User: A methionine sits beside an alanine-rich stretch of helix in my target, large ribosomal subunit protein bL9 from Candidatus Peregrinibacteria. What suits that surface?

Target: MEILLLEDLPGIGKKNDLLIVGDGYAMNKLLPNRMALVATPTVRRRYAEQIRRRAMEKAAEVAAQQAGGSQIQGKKITIAKKATKTGKLYAAVAEKLIADEIKKQLKVAVKEDAITVAEPIKSLGTHTVNVVLAGIAHSLTVEVTQEK

Starting 75-residue minibinder: SYEAKARLILAYARRVLVEIRRLGLDRDPALRRPQRLLRRGFRKLDRGEIPGPDEMYQVALAMLEVLEAMRRANQ

Reply: Binder helices 1 and 3 lie against that helix, around target Met56, and reach toward target Ala134 and Ile136. The complexes are modelled and the outcomes predicted from them, so nothing here is measured. Each round edits the working design, the best binder so far, and is compared with it.

User: Binder Ala60 grazes target Ala55, Met56 and Ala59, while binder Met63 has no stable contact. How does Ala60→Val/Met63→Lys change affinity?

Reply: It is predicted to fall sharply. Val60 rests on target Ala55 and Ala59, and Lys63 skims the latter, but contacts with target Lys58 and Val62 disappear. Crowding or a charge near nonpolar surface could be responsible.

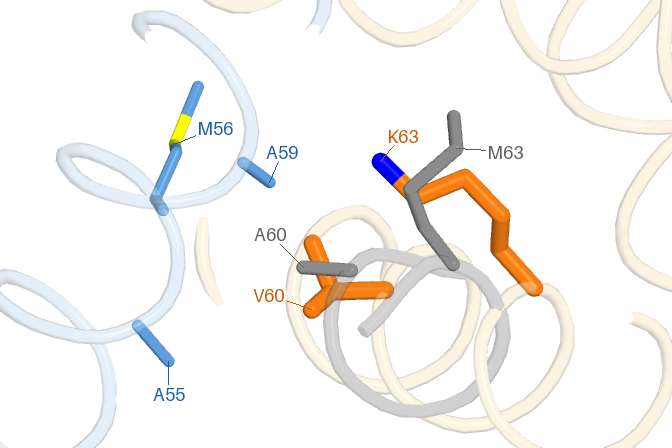
Ala60→Val/Met63→Lys by target Ala55, Met56 and Ala59, with old side chains gray, new ones orange and target residues blue. In every panel, a dashed line is a polar contact in that particular model; the text follows the consensus of the predictions, so the two can differ.

User: Binder Leu8 lies against target Ala63 and Ala64. Would I regret ordering Leu8→Ala?

Reply: Not really; predicted binding is about the same. Ala8 only brushes target Ala63, but contacts gained elsewhere with target Ile51 and Met56 may compensate. The working design keeps leucine.

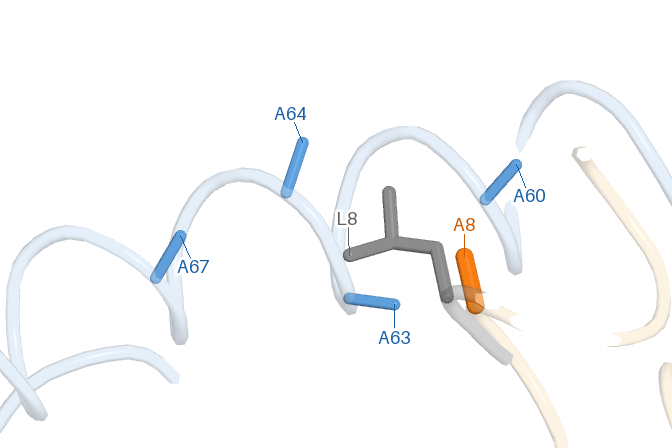
Leu8→Ala by target Ala60, Ala63, Ala64 and Ala67.

User: Binder Tyr2 and Ile9 touch target Met56, and Ile9 also meets target Ala59 and Ala60. Would Tyr2→Phe/Ile9→Phe be worth keeping?

Reply: No, predicted binding declines steeply. The binder cannot be placed reliably, so there are no contacts to explain why.

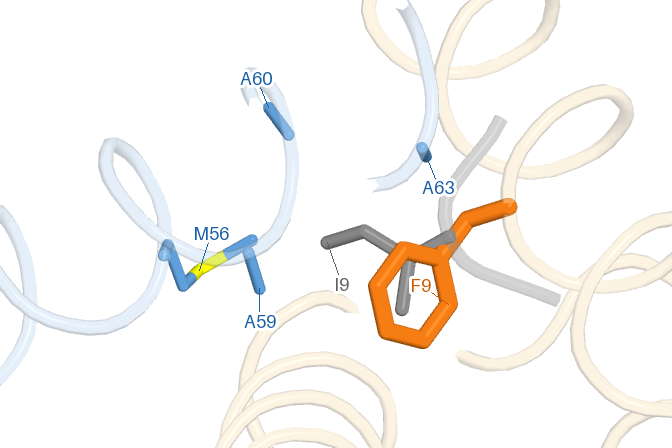
Ile9→Phe by target Met56, Ala59, Ala60 and Ala63.

User: Binder Met63 still lacks a steady partner. How does Met63→Phe change affinity?

Reply: It is predicted to rise, and the edit enters the working design. Phe63 covers target Ala59, Val62 and Ala63, whose small nonpolar side chains probably offer a shallow bed for the ring.

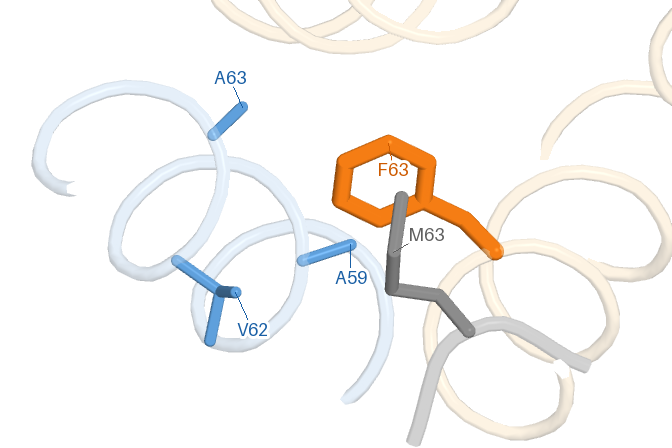
Met63→Phe by target Ala59, Val62 and Ala63.

User: Binder Ala6 grazes target Met56, and binder Tyr12 now leans on target Ala67. Would I regret Ala6→Ser/Tyr12→Leu?

Reply: Not really; predicted binding holds, though neither edit is retained. Ser6 remains peripheral and Leu12 meets target Ala63 and Gln66, apparently an even trade.

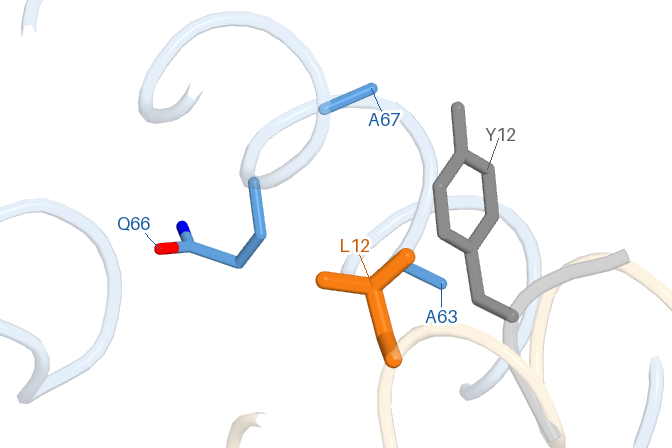
Tyr12→Leu by target Ala63, Gln66 and Ala67.

User: With binder Tyr12 on target Ala67 and binder Leu67 on target Val62, is Tyr12→Gly/Leu67→Val worth adopting?

Reply: Yes, predicted binding improves, and both carry forward. Gly12 hardly reaches the target, while Val67 touches target Val62 and Ala134. Binder Arg15 gains hydrogen bonds to the target's Gln66 and Ala63 backbone. Removing the ring may make room for it, though neither edit is tested alone.

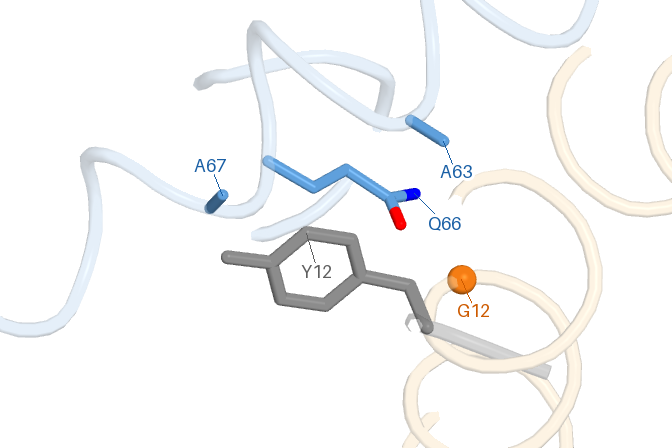
Tyr12→Gly by target Ala63, Gln66 and Ala67.

User: Binder Arg15 makes those bonds, and binder Phe63 covers target Ala59, Val62, Ala63 and Gln66. What does Arg15→Asn/Phe63→Trp do to affinity?

Reply: It is expected to lower it. Trp63 covers the same residues, but Asn15 loses hold of the target. That suggests asparagine is too short, without ruling out a cost from the larger ring.

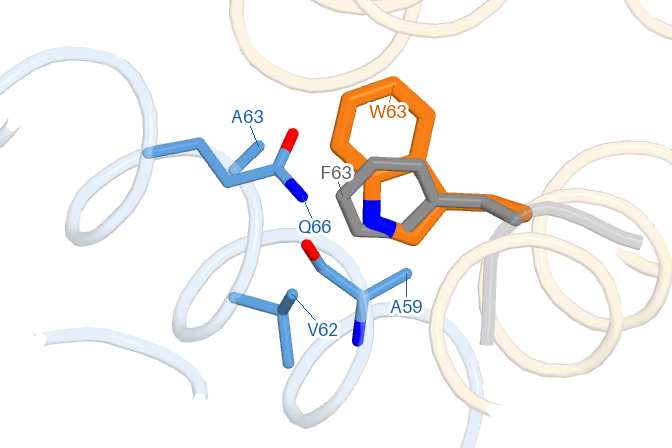
Phe63→Trp by target Ala59, Val62, Ala63 and Gln66.

User: Binder Leu64 sits against target Lys58, Ala59 and Val62. Is Leu64→Phe an order I'd regret?

Reply: Not really; computed binding is similar. Phe64 keeps target Lys58 and Ala59 but loses Val62, and binder Arg15 drops its bond to target Gln66. The bulk seems to add nothing, and leucine stays.

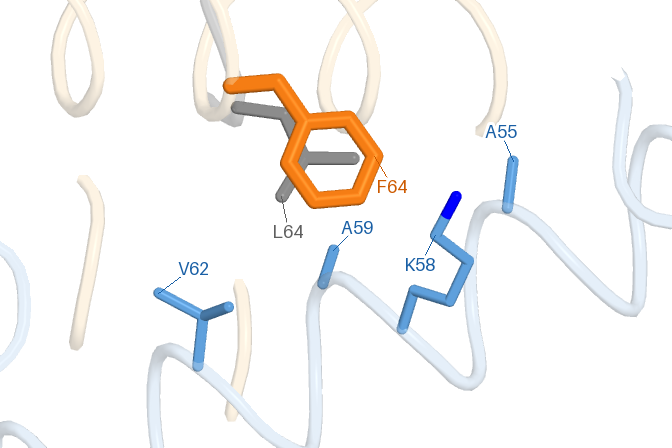
Leu64→Phe by target Ala55, Lys58, Ala59 and Val62.

User: Binder Val16 skims target Gln66, and binder Arg71 rests on target Ala134. Would Val16→Ser/Arg71→Glu be worth keeping?

Reply: Yes, modelled binding improves, and both join the working design. Ser16 hydrogen-bonds to target Gln66. Glu71 lies against target Ala134 and Gly135, bonding to the glycine's backbone. Either polar pairing could account for the gain.

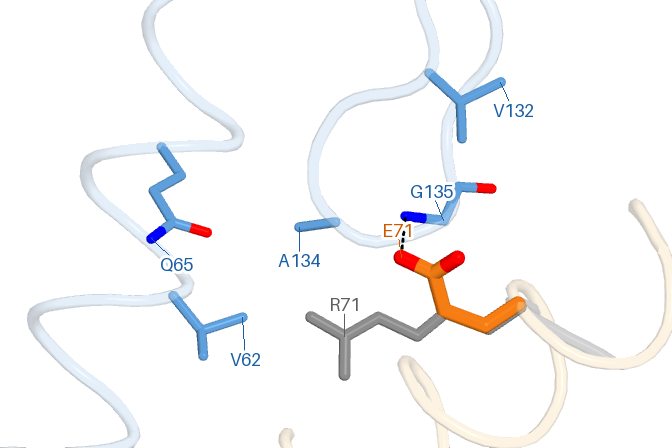
Arg71→Glu by target Val62, Gln65, Val132, Ala134 and Gly135.

User: Binder Gly12 brushes target Ala63 and Gln66, and binder Met70 lies on target Gly135 and Ile136. How does Gly12→Arg/Met70→Asn change affinity?

Reply: Predicted affinity drops. Arg12 meets target Met56 and Ala59, Asn70 grazes target Arg53, and binder Arg15 loses its hydrogen bonds. The binder appears displaced, perhaps to accommodate the long, charged newcomer.

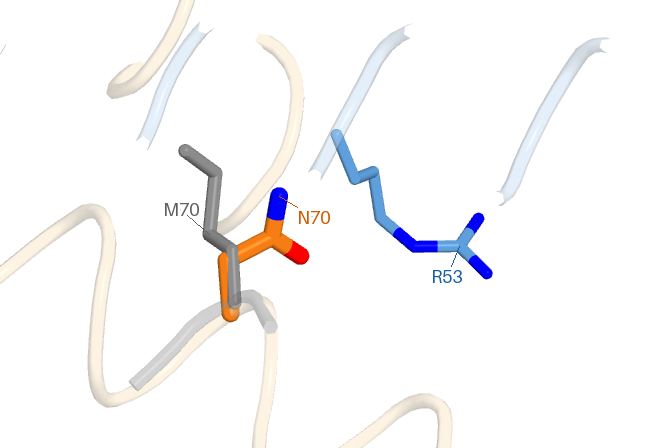
Met70→Asn by target Arg53, with the old binder laid onto the new pose.

User: Binder Glu19 touches target Ile136, and binder Phe63 occupies the patch around target Val62. Would I regret Glu19→Tyr/Phe63→Tyr?

Reply: Not really; predicted binding is level. Both tyrosines stay at those sites, with Tyr19 hydrogen-bonding to the backbone of target Ala137 and Tyr63 to target Gln66. These bonds may only repay the cost of shedding water, and binder Glu71 leaves target Ala134. Neither edit is kept.

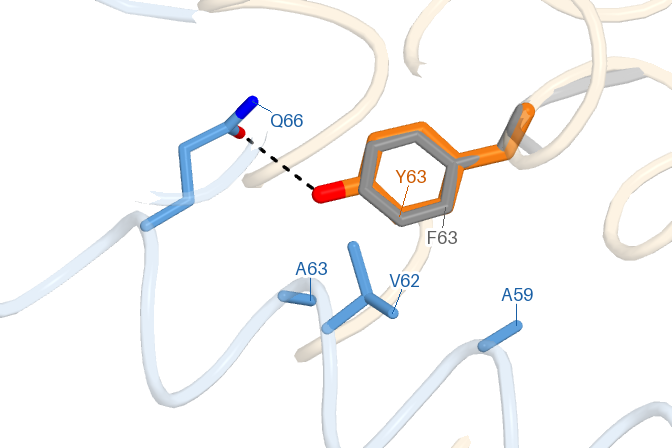
Phe63→Tyr by target Ala59, Val62, Ala63 and Gln66.

User: Binder Pro53 rests against target Arg52. Is Pro53→Gln worth adopting?

Reply: Not especially; predicted binding barely changes. Gln53 keeps that contact and adds a hydrogen bond to the arginine, for which water probably competes.

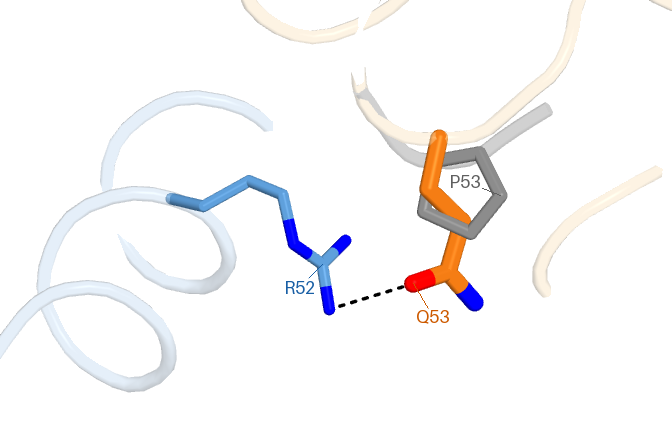
Pro53→Gln by target Arg52.

User: Binder Ser16 bonds to target Gln66, which borders the patch under binder Phe63. How does Ser16→Met/Phe63→Asn affect affinity?

Reply: It is predicted to weaken. Met16 touches target Gln66 without bonding, Asn63 reaches only target Ala59, and binder Leu64 loses target Ala59 and Val62. Reduced nonpolar coverage, the missing bond or both may be the cause.

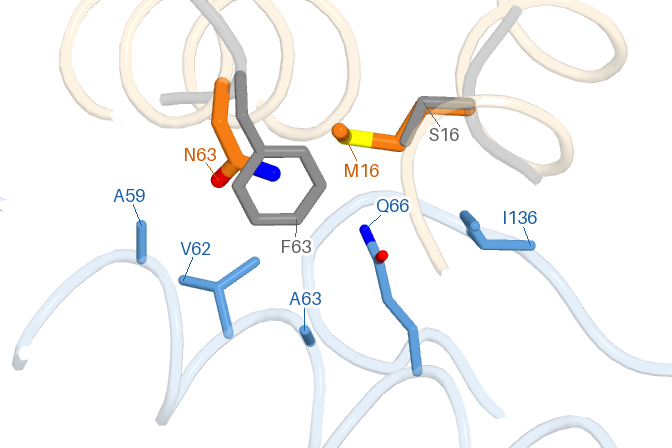
Ser16→Met/Phe63→Asn by target Ala59, Val62, Ala63, Gln66 and Ile136.

User: Binder Ala6 only just reaches target Met56. Would I regret ordering Ala6→Thr?

Reply: Not really; expected binding is much the same. Thr6 makes the same glancing contact, as serine does, suggesting a peripheral position. Alanine stays.

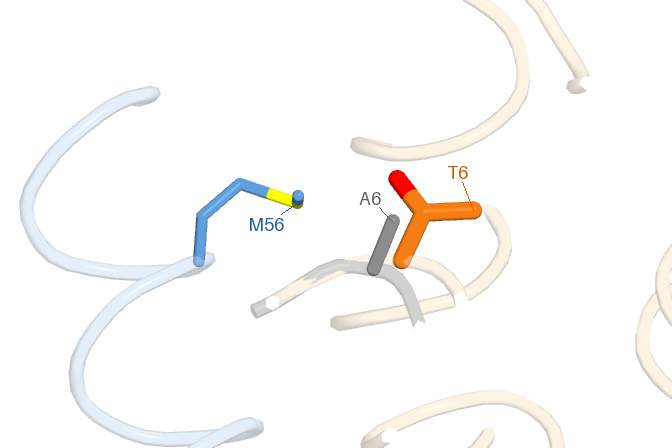
Ala6→Thr by target Met56.

User: Binder Lys5 meets target Ala60, and binder Met70 meets target Gly135 and Ile136. Would Lys5→Gly/Met70→Gly be worth keeping?

Reply: Not especially; computed binding hardly moves. Gly5 loses contact and Gly70 merely brushes target Gly135, while binder Glu19 gains a bond to the backbone of target Ala137. Both long side chains seem dispensable.

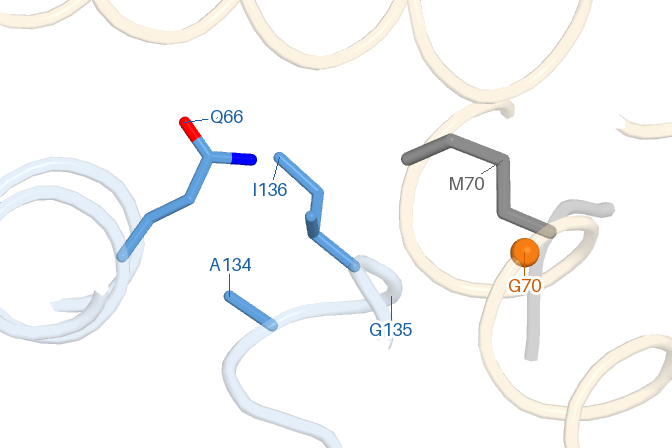
Met70→Gly by target Gln66, Ala134, Gly135 and Ile136.

User: Binder Val18 has no lasting target contact, while binder Leu64 touches target Lys58, Ala59 and Val62. How does Val18→Ala/Leu64→Phe change affinity?

Reply: Predicted affinity stays about level, so the working design stands. Ala18 remains out of contact, and Phe64 again gives up target Val62, which other binder residues may cover well enough.

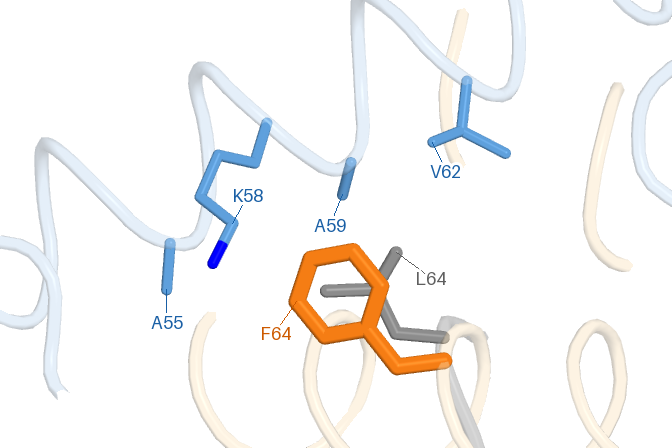
Leu64→Phe by target Ala55, Lys58, Ala59 and Val62.

User: Binder Tyr2 leans on target Met56, and binder Arg15 bonds to target Ala63 and Gln66. Would I regret Tyr2→Val/Arg15→Glu?

Reply: Probably; predicted binding gets far worse. The binder sits differently, with Val2 out of contact and Glu15 forming salt bridges to target Arg52 and Arg53, near the like charge of target Glu49. Losing the original bonds plausibly unseats it, though the missing tyrosine may contribute.

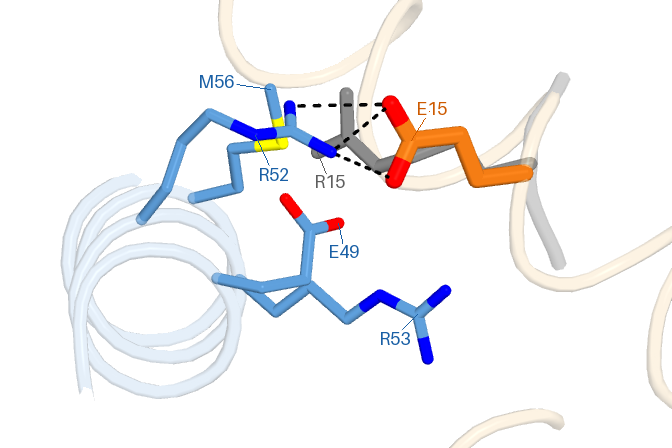
Arg15→Glu by target Glu49, Arg52, Arg53 and Met56, with the old binder laid onto the new pose.

User: Binder Arg40 and Phe42, on helix 2, have no regular target partners. Is Arg40→Glu/Phe42→Ile worth adopting?

Reply: Not especially; modelled binding barely changes. Neither replacement engages the target, presumably because this helix lies outside the interface.

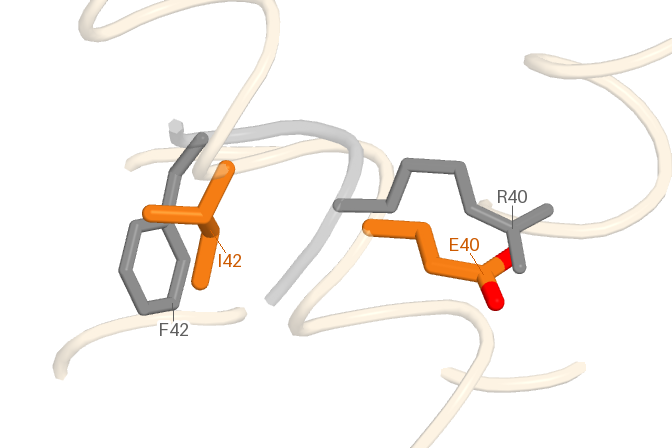
Arg40→Glu/Phe42→Ile, with no target residue near enough to draw.

User: Which design comes out best overall?

Reply: The one carrying Tyr12→Gly/Val16→Ser/Met63→Phe/Leu67→Val/Arg71→Glu. It is predicted to bind far better than the start, and its interface is modelled with confidence.

Its sequence: SYEAKARLILAGARRSLVEIRRLGLDRDPALRRPQRLLRRGFRKLDRGEIPGPDEMYQVALAFLEVVEAMERANQ

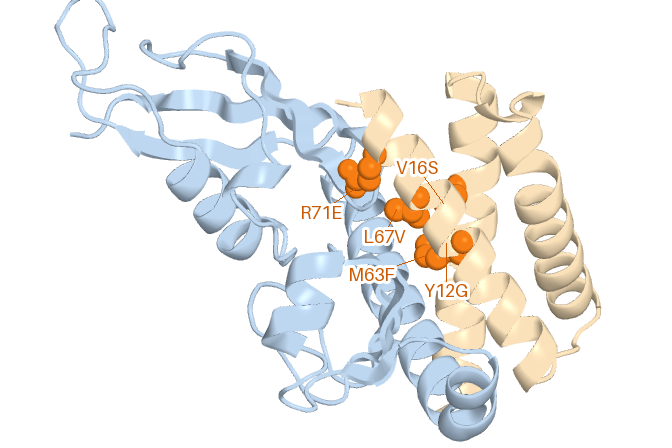
The whole final complex, with the target pale blue, the binder pale orange and side chains that differ from the start as orange spheres.

User: What does this target want from a binder?

Reply: The predictions favor nonpolar coverage of its helix, with hydrogen bonds alongside. The clearest preference is for an aromatic ring at binder position 63, over target Ala59, Val62 and Ala63. Phenylalanine helps on its own, and tyrosine appears tolerated. Binder Tyr2, Ile9, Tyr57 and Leu64 extend the packing, though their individual importance is unsettled.

On the polar side, they favor binder Arg15 and Ser16 pairing with target Gln66, and binder Glu71 reaching the backbone of target Gly135. These go with glycine at binder position 12 and a compact valine at 67, but all that evidence comes from paired edits.

They disfavor combinations that put lysine or asparagine at binder position 63, replace binder Arg15, or pair binder Arg12 with Asn70, as well as phenylalanine at both binder positions 2 and 9. Added bulk at binder position 64 or an extra hydrogen bond from position 53 brings no clear predicted gain.